User: How can a nanobody grip a helix on which greasy side chains sit among charged ones? That is the problem posed by this site on a rhodanese-like domain-containing protein from Jeotgalicoccus.

The target: MDININEINTVLGKDGKVVIDVRETEELKETGFIPGAVHYPLSTFNLDELTLDKSKEYYLVCKSGGRSKRVQDHMLLHGYNANNIEGGMSEYHGVRSYF

The starting nanobody, numbered sequentially along its chain: EVQLVESGGGLVQPGGSLRLSCAASGVTGTISHVGWFRQAPGKGREFVATHEWKGGTDRTNYADSVKGRFTISRDNAGNSVYLQMNSLRAEDTAVYYCLFVTEGERSPLLSDYYWGQGTQVTVSS

This is the structural model for those sequences.
């Protein structure tokens, strides 16, 4: 189920739910990131290497939703519960952490 | 332009059967996967069945919840994929989406994913 970026607190930190930020590291440095999200940049995203837990629900975030949609489709094809966060970081109004 | 047209959904009693069809047009490139997914209200999109054709692979995969009841097939004369659904249960109620995936040149993340608009399946007495 896709959710809007400003609804992220409904899934962030919840048991069995994982928020993944797929932006590149330089983007996180420039704009900050959602505290509690896991960072797997698109450029190195590889399901075979990551060995993610298939019992969990994943929520994908990027800048505007495009990259995270591609990751969502890829994860769905391989049997993961994957959801795209609509709006992305460009529309995010909540708390940010910075490097 | 790629167009996917799904059909075959509807209302059926528990224990009944339905056959879903998905016809694709305008697909260019090598199809690597075809599949069916479903989404119940308030839930995420769930894997149901896939058929992989890439690299000498000829492999079908099913979600545990549908094994032995559902069969994916493909028309070898065209760009159609089917899902035969037998012994239907209330928990199979969902919108069903077909998927066609064309081969990405360098990475699976560069593949093109084509989703249908969905067809409703309702299993109710």
């Amino acid at each position: 189920m896709d959710i809007n970026i400003n609804e992220i607190n409904t899934v962030l930190g919840k048991d069995g739910k994982v928020v993944i930020d797929v932006r590149e590291t330089e983007e996180l440095k420039e704009t900050g990131f959602i505290p509690g999200a896991v960072h797997y940049p698109l450029s190195t995203f590889n399901l075979d290497e990551l060995t993610l837990d298939k019992s969990k629900e994943y929520y994908l975030v990027c800048k505007s939703g495009g990259r995270s949609k591609r990751v969502q489709d890829h994860m769905l094809l391989h049997g993961y519960n994957a959801n795209n966060i609509e709006g992305g970081m460009s529309e995010y109004h909540g708390v940010r952490s910075y490097f | 332009e790629v167009q996917l047209v799904e059909s075959g959904g509807g209302l059926v009693q528990p224990g009944g059967s339905l056959r879903l069809s998905c016809a694709a047009s305008g697909v260019t490139g090598t199809i690597s996967h075809v599949g069916w997914f479903r989404q119940a209200p308030g839930k995420g999109r769930e894997f149901v069945a896939t058929h992989e054709w890439k690299g000498g692979t000829d492999r079908t995969n099913y979600a545990d919840s549908v094994k032995g009841r559902f069969t994916i097939s493909r028309d070898n004369a065209g760009n159609s994929v089917y899902l035969q659904m037998n012994s239907l249960r209330a928990e199979d109620t969902a919108v069903y989406y077909c998927l066609f995936v064309t081969e990405g040149e360098r990475s699976p993340l560069l593949s093109d994913y084509y989703w249908g608009q969905g067809t409703q399946v309702t299993v109710s007495s």

Expert: It has to cover the greasy parts while leaving the charges water or a partner. At the start, nanobody CDR3 residues lie against target V71, D73, H74 and L77, while the framework meets target L76 and G79, and its W115 hydrogen-bonds to target D73. All structures and effects of changes here are inferred by computation, not measured. Each trial changes one nanobody residue in the parent, the best design so far.

User: L109, in CDR3, rests against target V71 and H74. Is L109→F deleterious to binding?

Expert: No, it is predicted to be about neutral, so the parent stays. The ring keeps target H74 and trades V71 for L42 and F45, apparently an even exchange.

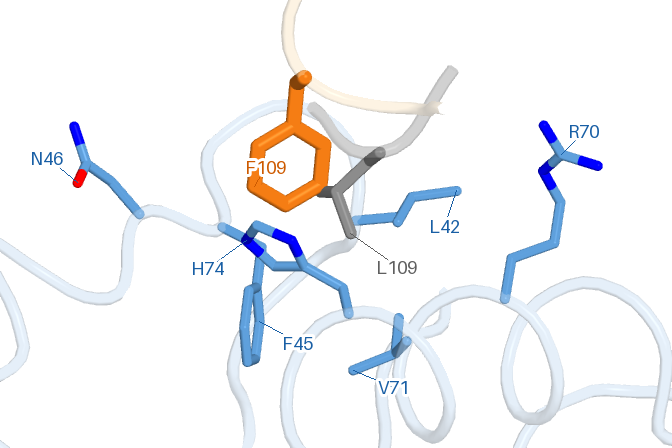
L109→F near target L42, F45 and H74, with the old side chain gray, the new one orange and target residues blue. Only one of the repeated predictions is pictured each time, with dashes for its possible hydrogen bonds; the text goes by what most predictions agree on, which may be fewer bonds.

User: Its neighbor L110 only grazes target R70. L110→F: keep or toss?

Expert: Keep; predicted binding improves, and this becomes the parent. F110 settles against target R70, and nanobody L109 gains target L42. A flat ring probably covers arginine's long side chain better than leucine does.

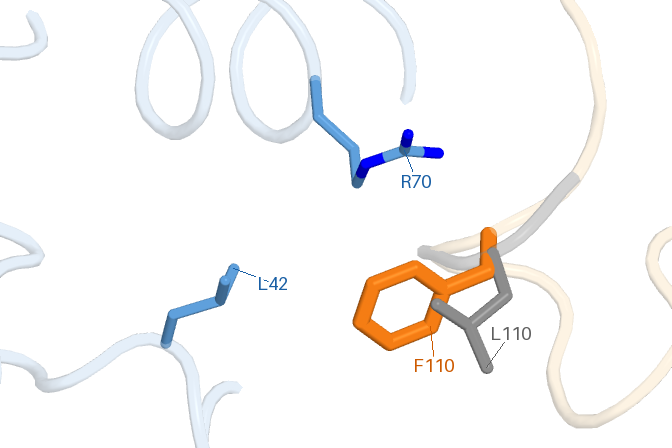
L110→F with target L42 and R70.

User: S111, also in CDR3, brushes target R70. How does S111→G rank against the parent?

Expert: The variant is predicted to bind more strongly and is carried forward. G111 makes no lasting contact, but F110 gains target F45 and V71, and framework F37 gains target L77, while L109 loses target H74. Glycine's backbone freedom may let the loop seat its ring better.

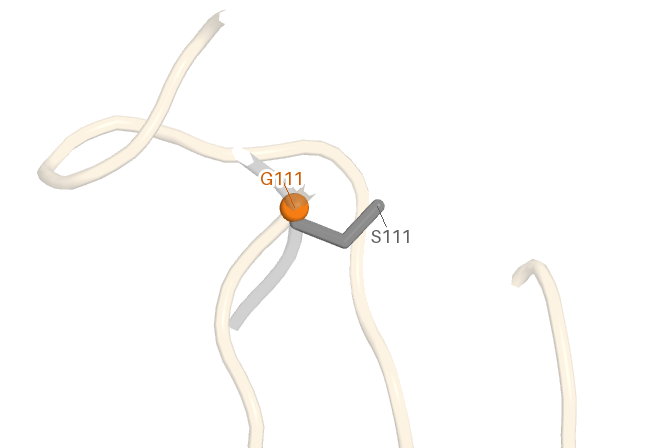
S111→G, with no target residue close enough to draw.

User: F110 now touches target L42, F45, R70, V71 and H74. Is F110→I worth synthesizing for tighter binding?

Expert: No, it is predicted to bind far worse. Isoleucine loses target V71, and framework contacts with target L76, L77 and G79 drop away, though nanobody Y113 gains a hydrogen bond to target H74. Greasiness alone seems insufficient without the ring's breadth.

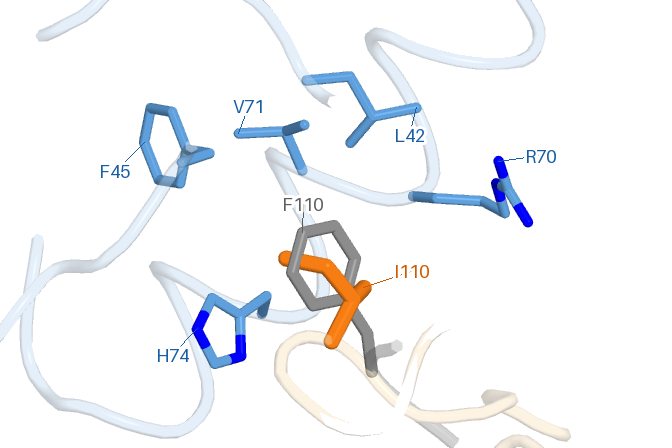
F110→I among target L42, F45, R70, V71 and H74.

User: L99, early in CDR3, just reaches target L77. I'm curious whether L99→N holds the target more firmly.

Expert: No, much less firmly in the prediction. No reliable pose emerges, so there are no contacts to interpret. A polar amide may be a poor fit in a greasy spot.

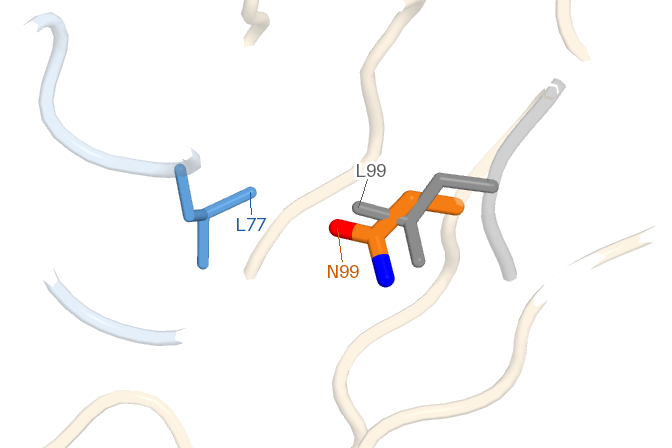
L99→N beside target L77.

User: Is L99→I, at that same light contact with target L77, deleterious?

Expert: Yes, severely so by the prediction. Isoleucine still grazes target L77, but nanobody W115 loses target L76, and new contacts, including a salt bridge from nanobody R45 to target D73, fail to compensate. With both replacements faring badly, leucine's particular shape probably matters.

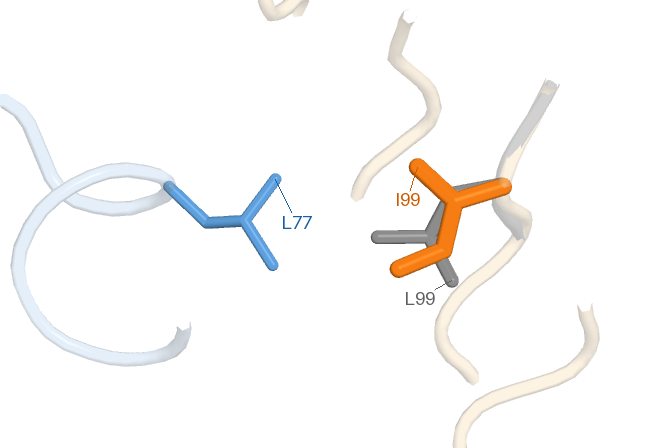
L99→I beside target L77, with the old binder laid onto the new pose.

User: Y113, in CDR3, lies against target D73 and L77. Y113→D: keep or toss?

Expert: Toss; predicted binding worsens sharply. Aspartate forms a salt bridge with target R70 and a hydrogen bond to H74, but the pose shifts. F110 loses target F45 and R70, and nanobody R45 nears the like-charged target K69. The new polar bonds seem a poor trade for tyrosine's packing.

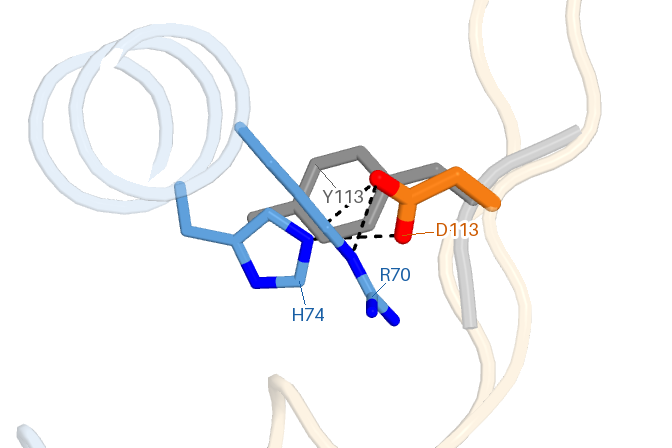
Y113→D with target R70 and H74, the old binder laid onto the new pose.

User: Which binds more strongly, Y113→N or the parent with its tyrosine on target D73 and L77?

Expert: The parent, by a wide predicted margin. The variant finds no dependable pose. Asparagine is uncharged, so aspartate's charge was probably not the whole problem.

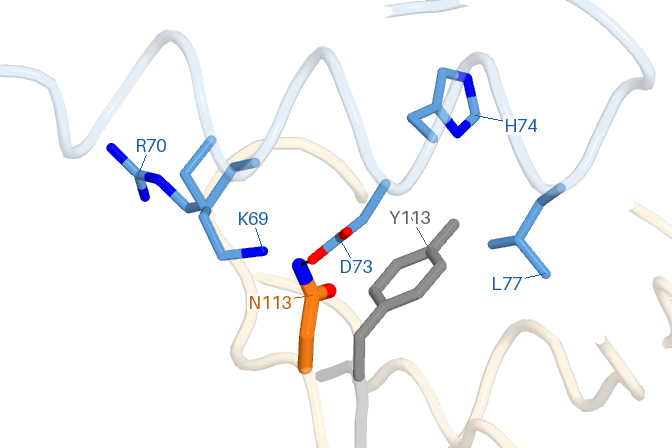
Y113→N near target D73, H74 and L77.

User: Is Y113→V, putting a hydrophobic residue at that contact, worth making?

Expert: No, expect far weaker binding. Its placement is uncertain too. Valine could suit target L77 chemically, but is presumably too short to replace the ring.

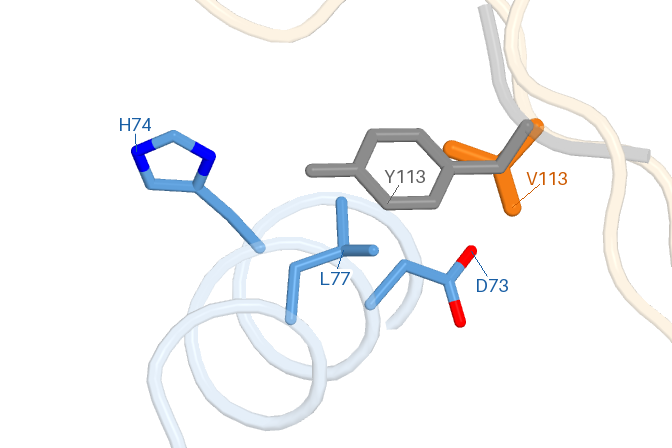
Y113→V near target D73, H74 and L77.

User: T50, in CDR2, lightly touches target L77. Does T50→I leave the target more firmly bound?

Expert: No, much less firmly, as modelled. Isoleucine does press against target L77, but framework F37 loses that residue and F47 loses target G79. The extra bulk may push the framework away.

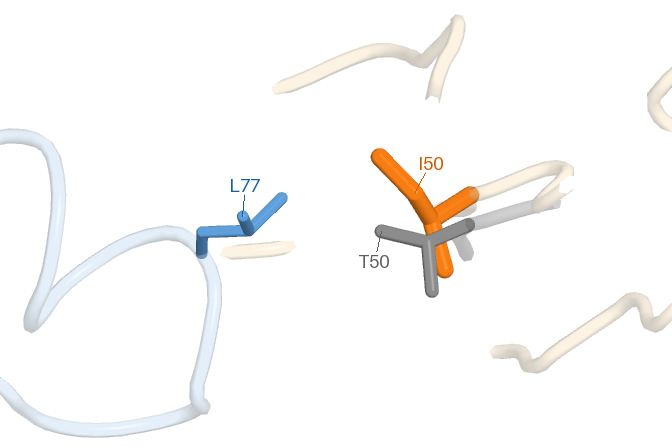
T50→I beside target L77.

User: Back at the tyrosine on target D73 and L77, is Y113→Q deleterious?

Expert: Yes, the predicted loss is large, and no trustworthy pose results. Glutamine has more reach than asparagine but lacks tyrosine's broad face.

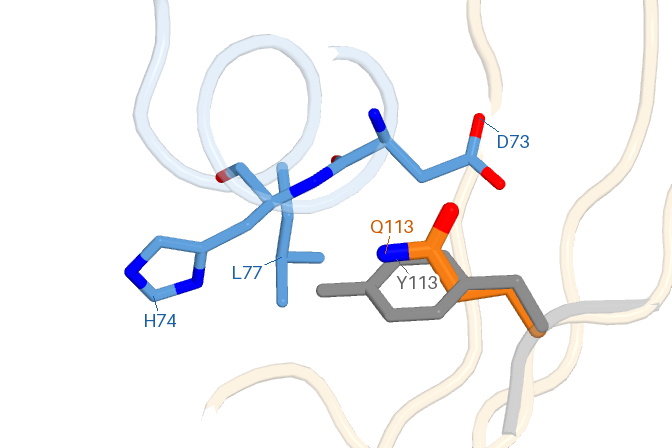
Y113→Q near target D73, H74 and L77, with the variant laid onto the earlier design's pose.

User: G104, in CDR3, has no stable contact with the target. G104→N: keep or toss?

Expert: Toss; computed binding worsens. Asparagine makes no stable contact either, so contacts don't explain it. The loop may need glycine's flexibility here.

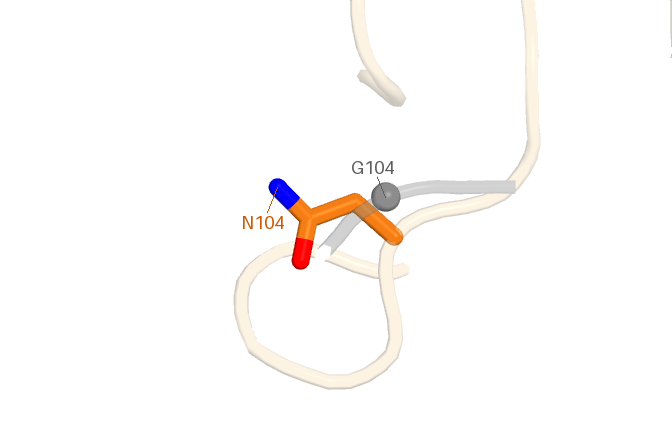
G104→N, with no target residue near enough to show.

User: F110 spans the target patch from L42 and F45 to H74. How does F110→T rank against the parent?

Expert: The parent is predicted to bind far more strongly. Threonine merely brushes target R70, although nanobody L109 gains a backbone hydrogen bond to R70 and contact with target H74. As with isoleucine, a smaller side chain seems unable to fill the ring's place.

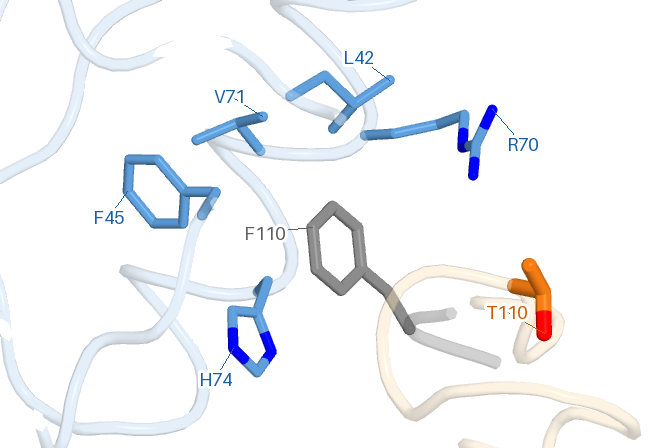
F110→T among target L42, F45, R70, V71 and H74.

User: Is T50→S, trimming the threonine that grazes target L77, worth synthesizing?

Expert: No, it is expected to bind worse. Serine contacts target L77 and hydrogen-bonds to its backbone, but the pose shifts. Nanobody R45 makes new polar bonds yet nears the positive target K69, while F37, F47 and Y113 lose target L76, G79 and D73 respectively. Threonine may be the size that keeps the framework seated.

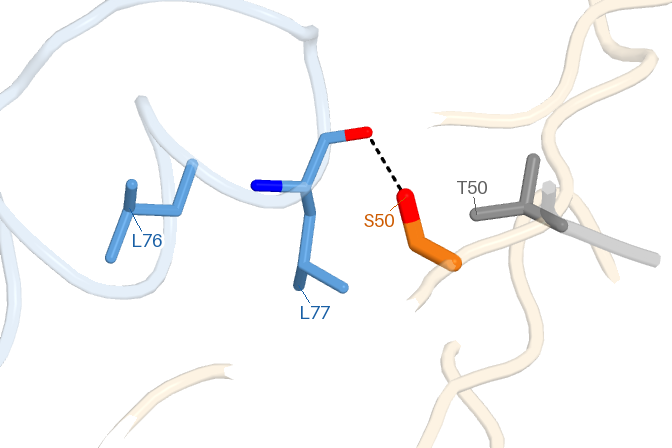
T50→S beside target L76 and L77.

User: Y113→H puts a different aromatic ring at the contact with target D73 and L77. Is the hold firmer?

Expert: No, it is predicted to be far weaker, with no convincing pose. Histidine's smaller, more polar ring apparently cannot stand in for tyrosine's.

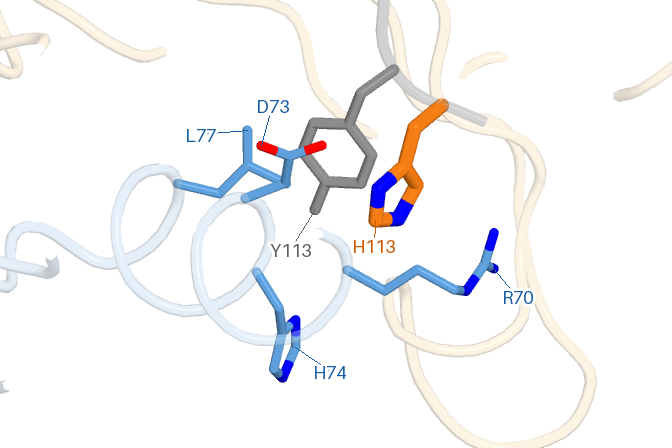
Y113→H near target R70, D73, H74 and L77.

User: S107, in CDR3, skims target R70. Is S107→T deleterious?

Expert: No, it looks neutral in the prediction, and the parent is retained. Threonine has no persistent target contact, suggesting that serine's light touch contributes little.

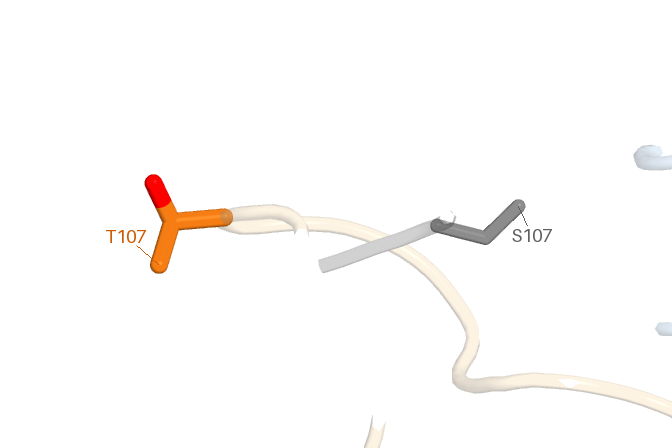
S107→T, with the old binder laid onto the new pose and no target residue close enough to draw.

User: Y113→K brings a positive charge to where tyrosine meets target D73 and L77. Keep or toss?

Expert: Toss; predicted binding falls steeply, and the pose is unresolved. Lysine could in principle pair with target D73, but like the other replacements it lacks the large ring that seems to matter.

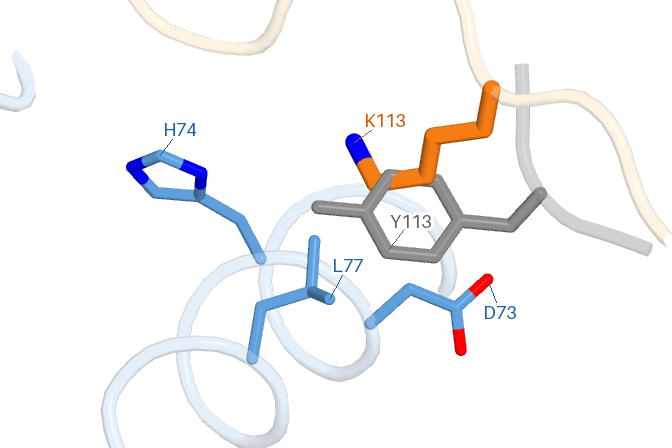
Y113→K near target D73, H74 and L77.

User: Which binds more strongly, S107→F or the parent, whose serine skims target R70?

Expert: The parent is predicted to be much stronger. The ring reaches target F45 and N46, so the new contacts don't explain the loss. Since threonine is tolerated, the bulk may disturb the loop near F110.

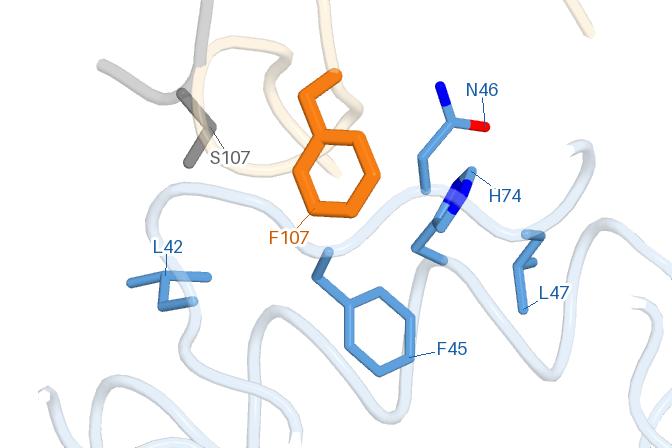
S107→F near target F45 and N46, with the old binder laid onto the new pose.

User: Which design is best overall?

Expert: The one carrying L110→F and S111→G. It is predicted to bind far better than the start, with moderate confidence in the modelled interface.

Its sequence: EVQLVESGGGLVQPGGSLRLSCAASGVTGTISHVGWFRQAPGKGREFVATHEWKGGTDRTNYADSVKGRFTISRDNAGNSVYLQMNSLRAEDTAVYYCLFVTEGERSPLFGDYYWGQGTQVTVSS

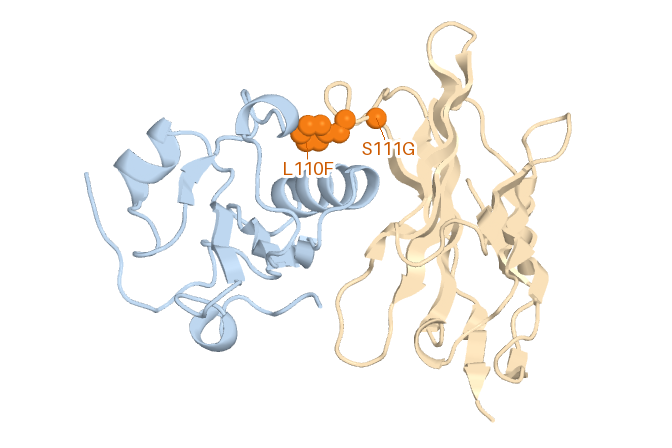
The final complex, with the target pale blue, the binder pale orange and side chains that differ from the start as orange spheres.

User: What does this target want from a binder?

Expert: The predictions favor broad aromatic side chains along its helix. Nanobody F110 covers target L42, F45, R70, V71 and H74, apparently helped by glycine at 111. Y113 lies on target D73 and L77, and none of its tested replacements comes close. W115 hydrogen-bonds to target D73 and joins F37 and R45 around target L76, while H33 and F37 meet target L77 and F47 meets target G79. Those last five nanobody residues were never varied, so their roles rest on the modelled contacts alone.

Around this core, the predictions favor keeping nanobody L99, T50 and G104, with a small residue at 107 and either leucine or phenylalanine at 109. They argue against shrinking the rings at 110 and 113, adding bulk at 50 or a large ring at 107, and gaining a salt bridge or hydrogen bond at the expense of existing packing.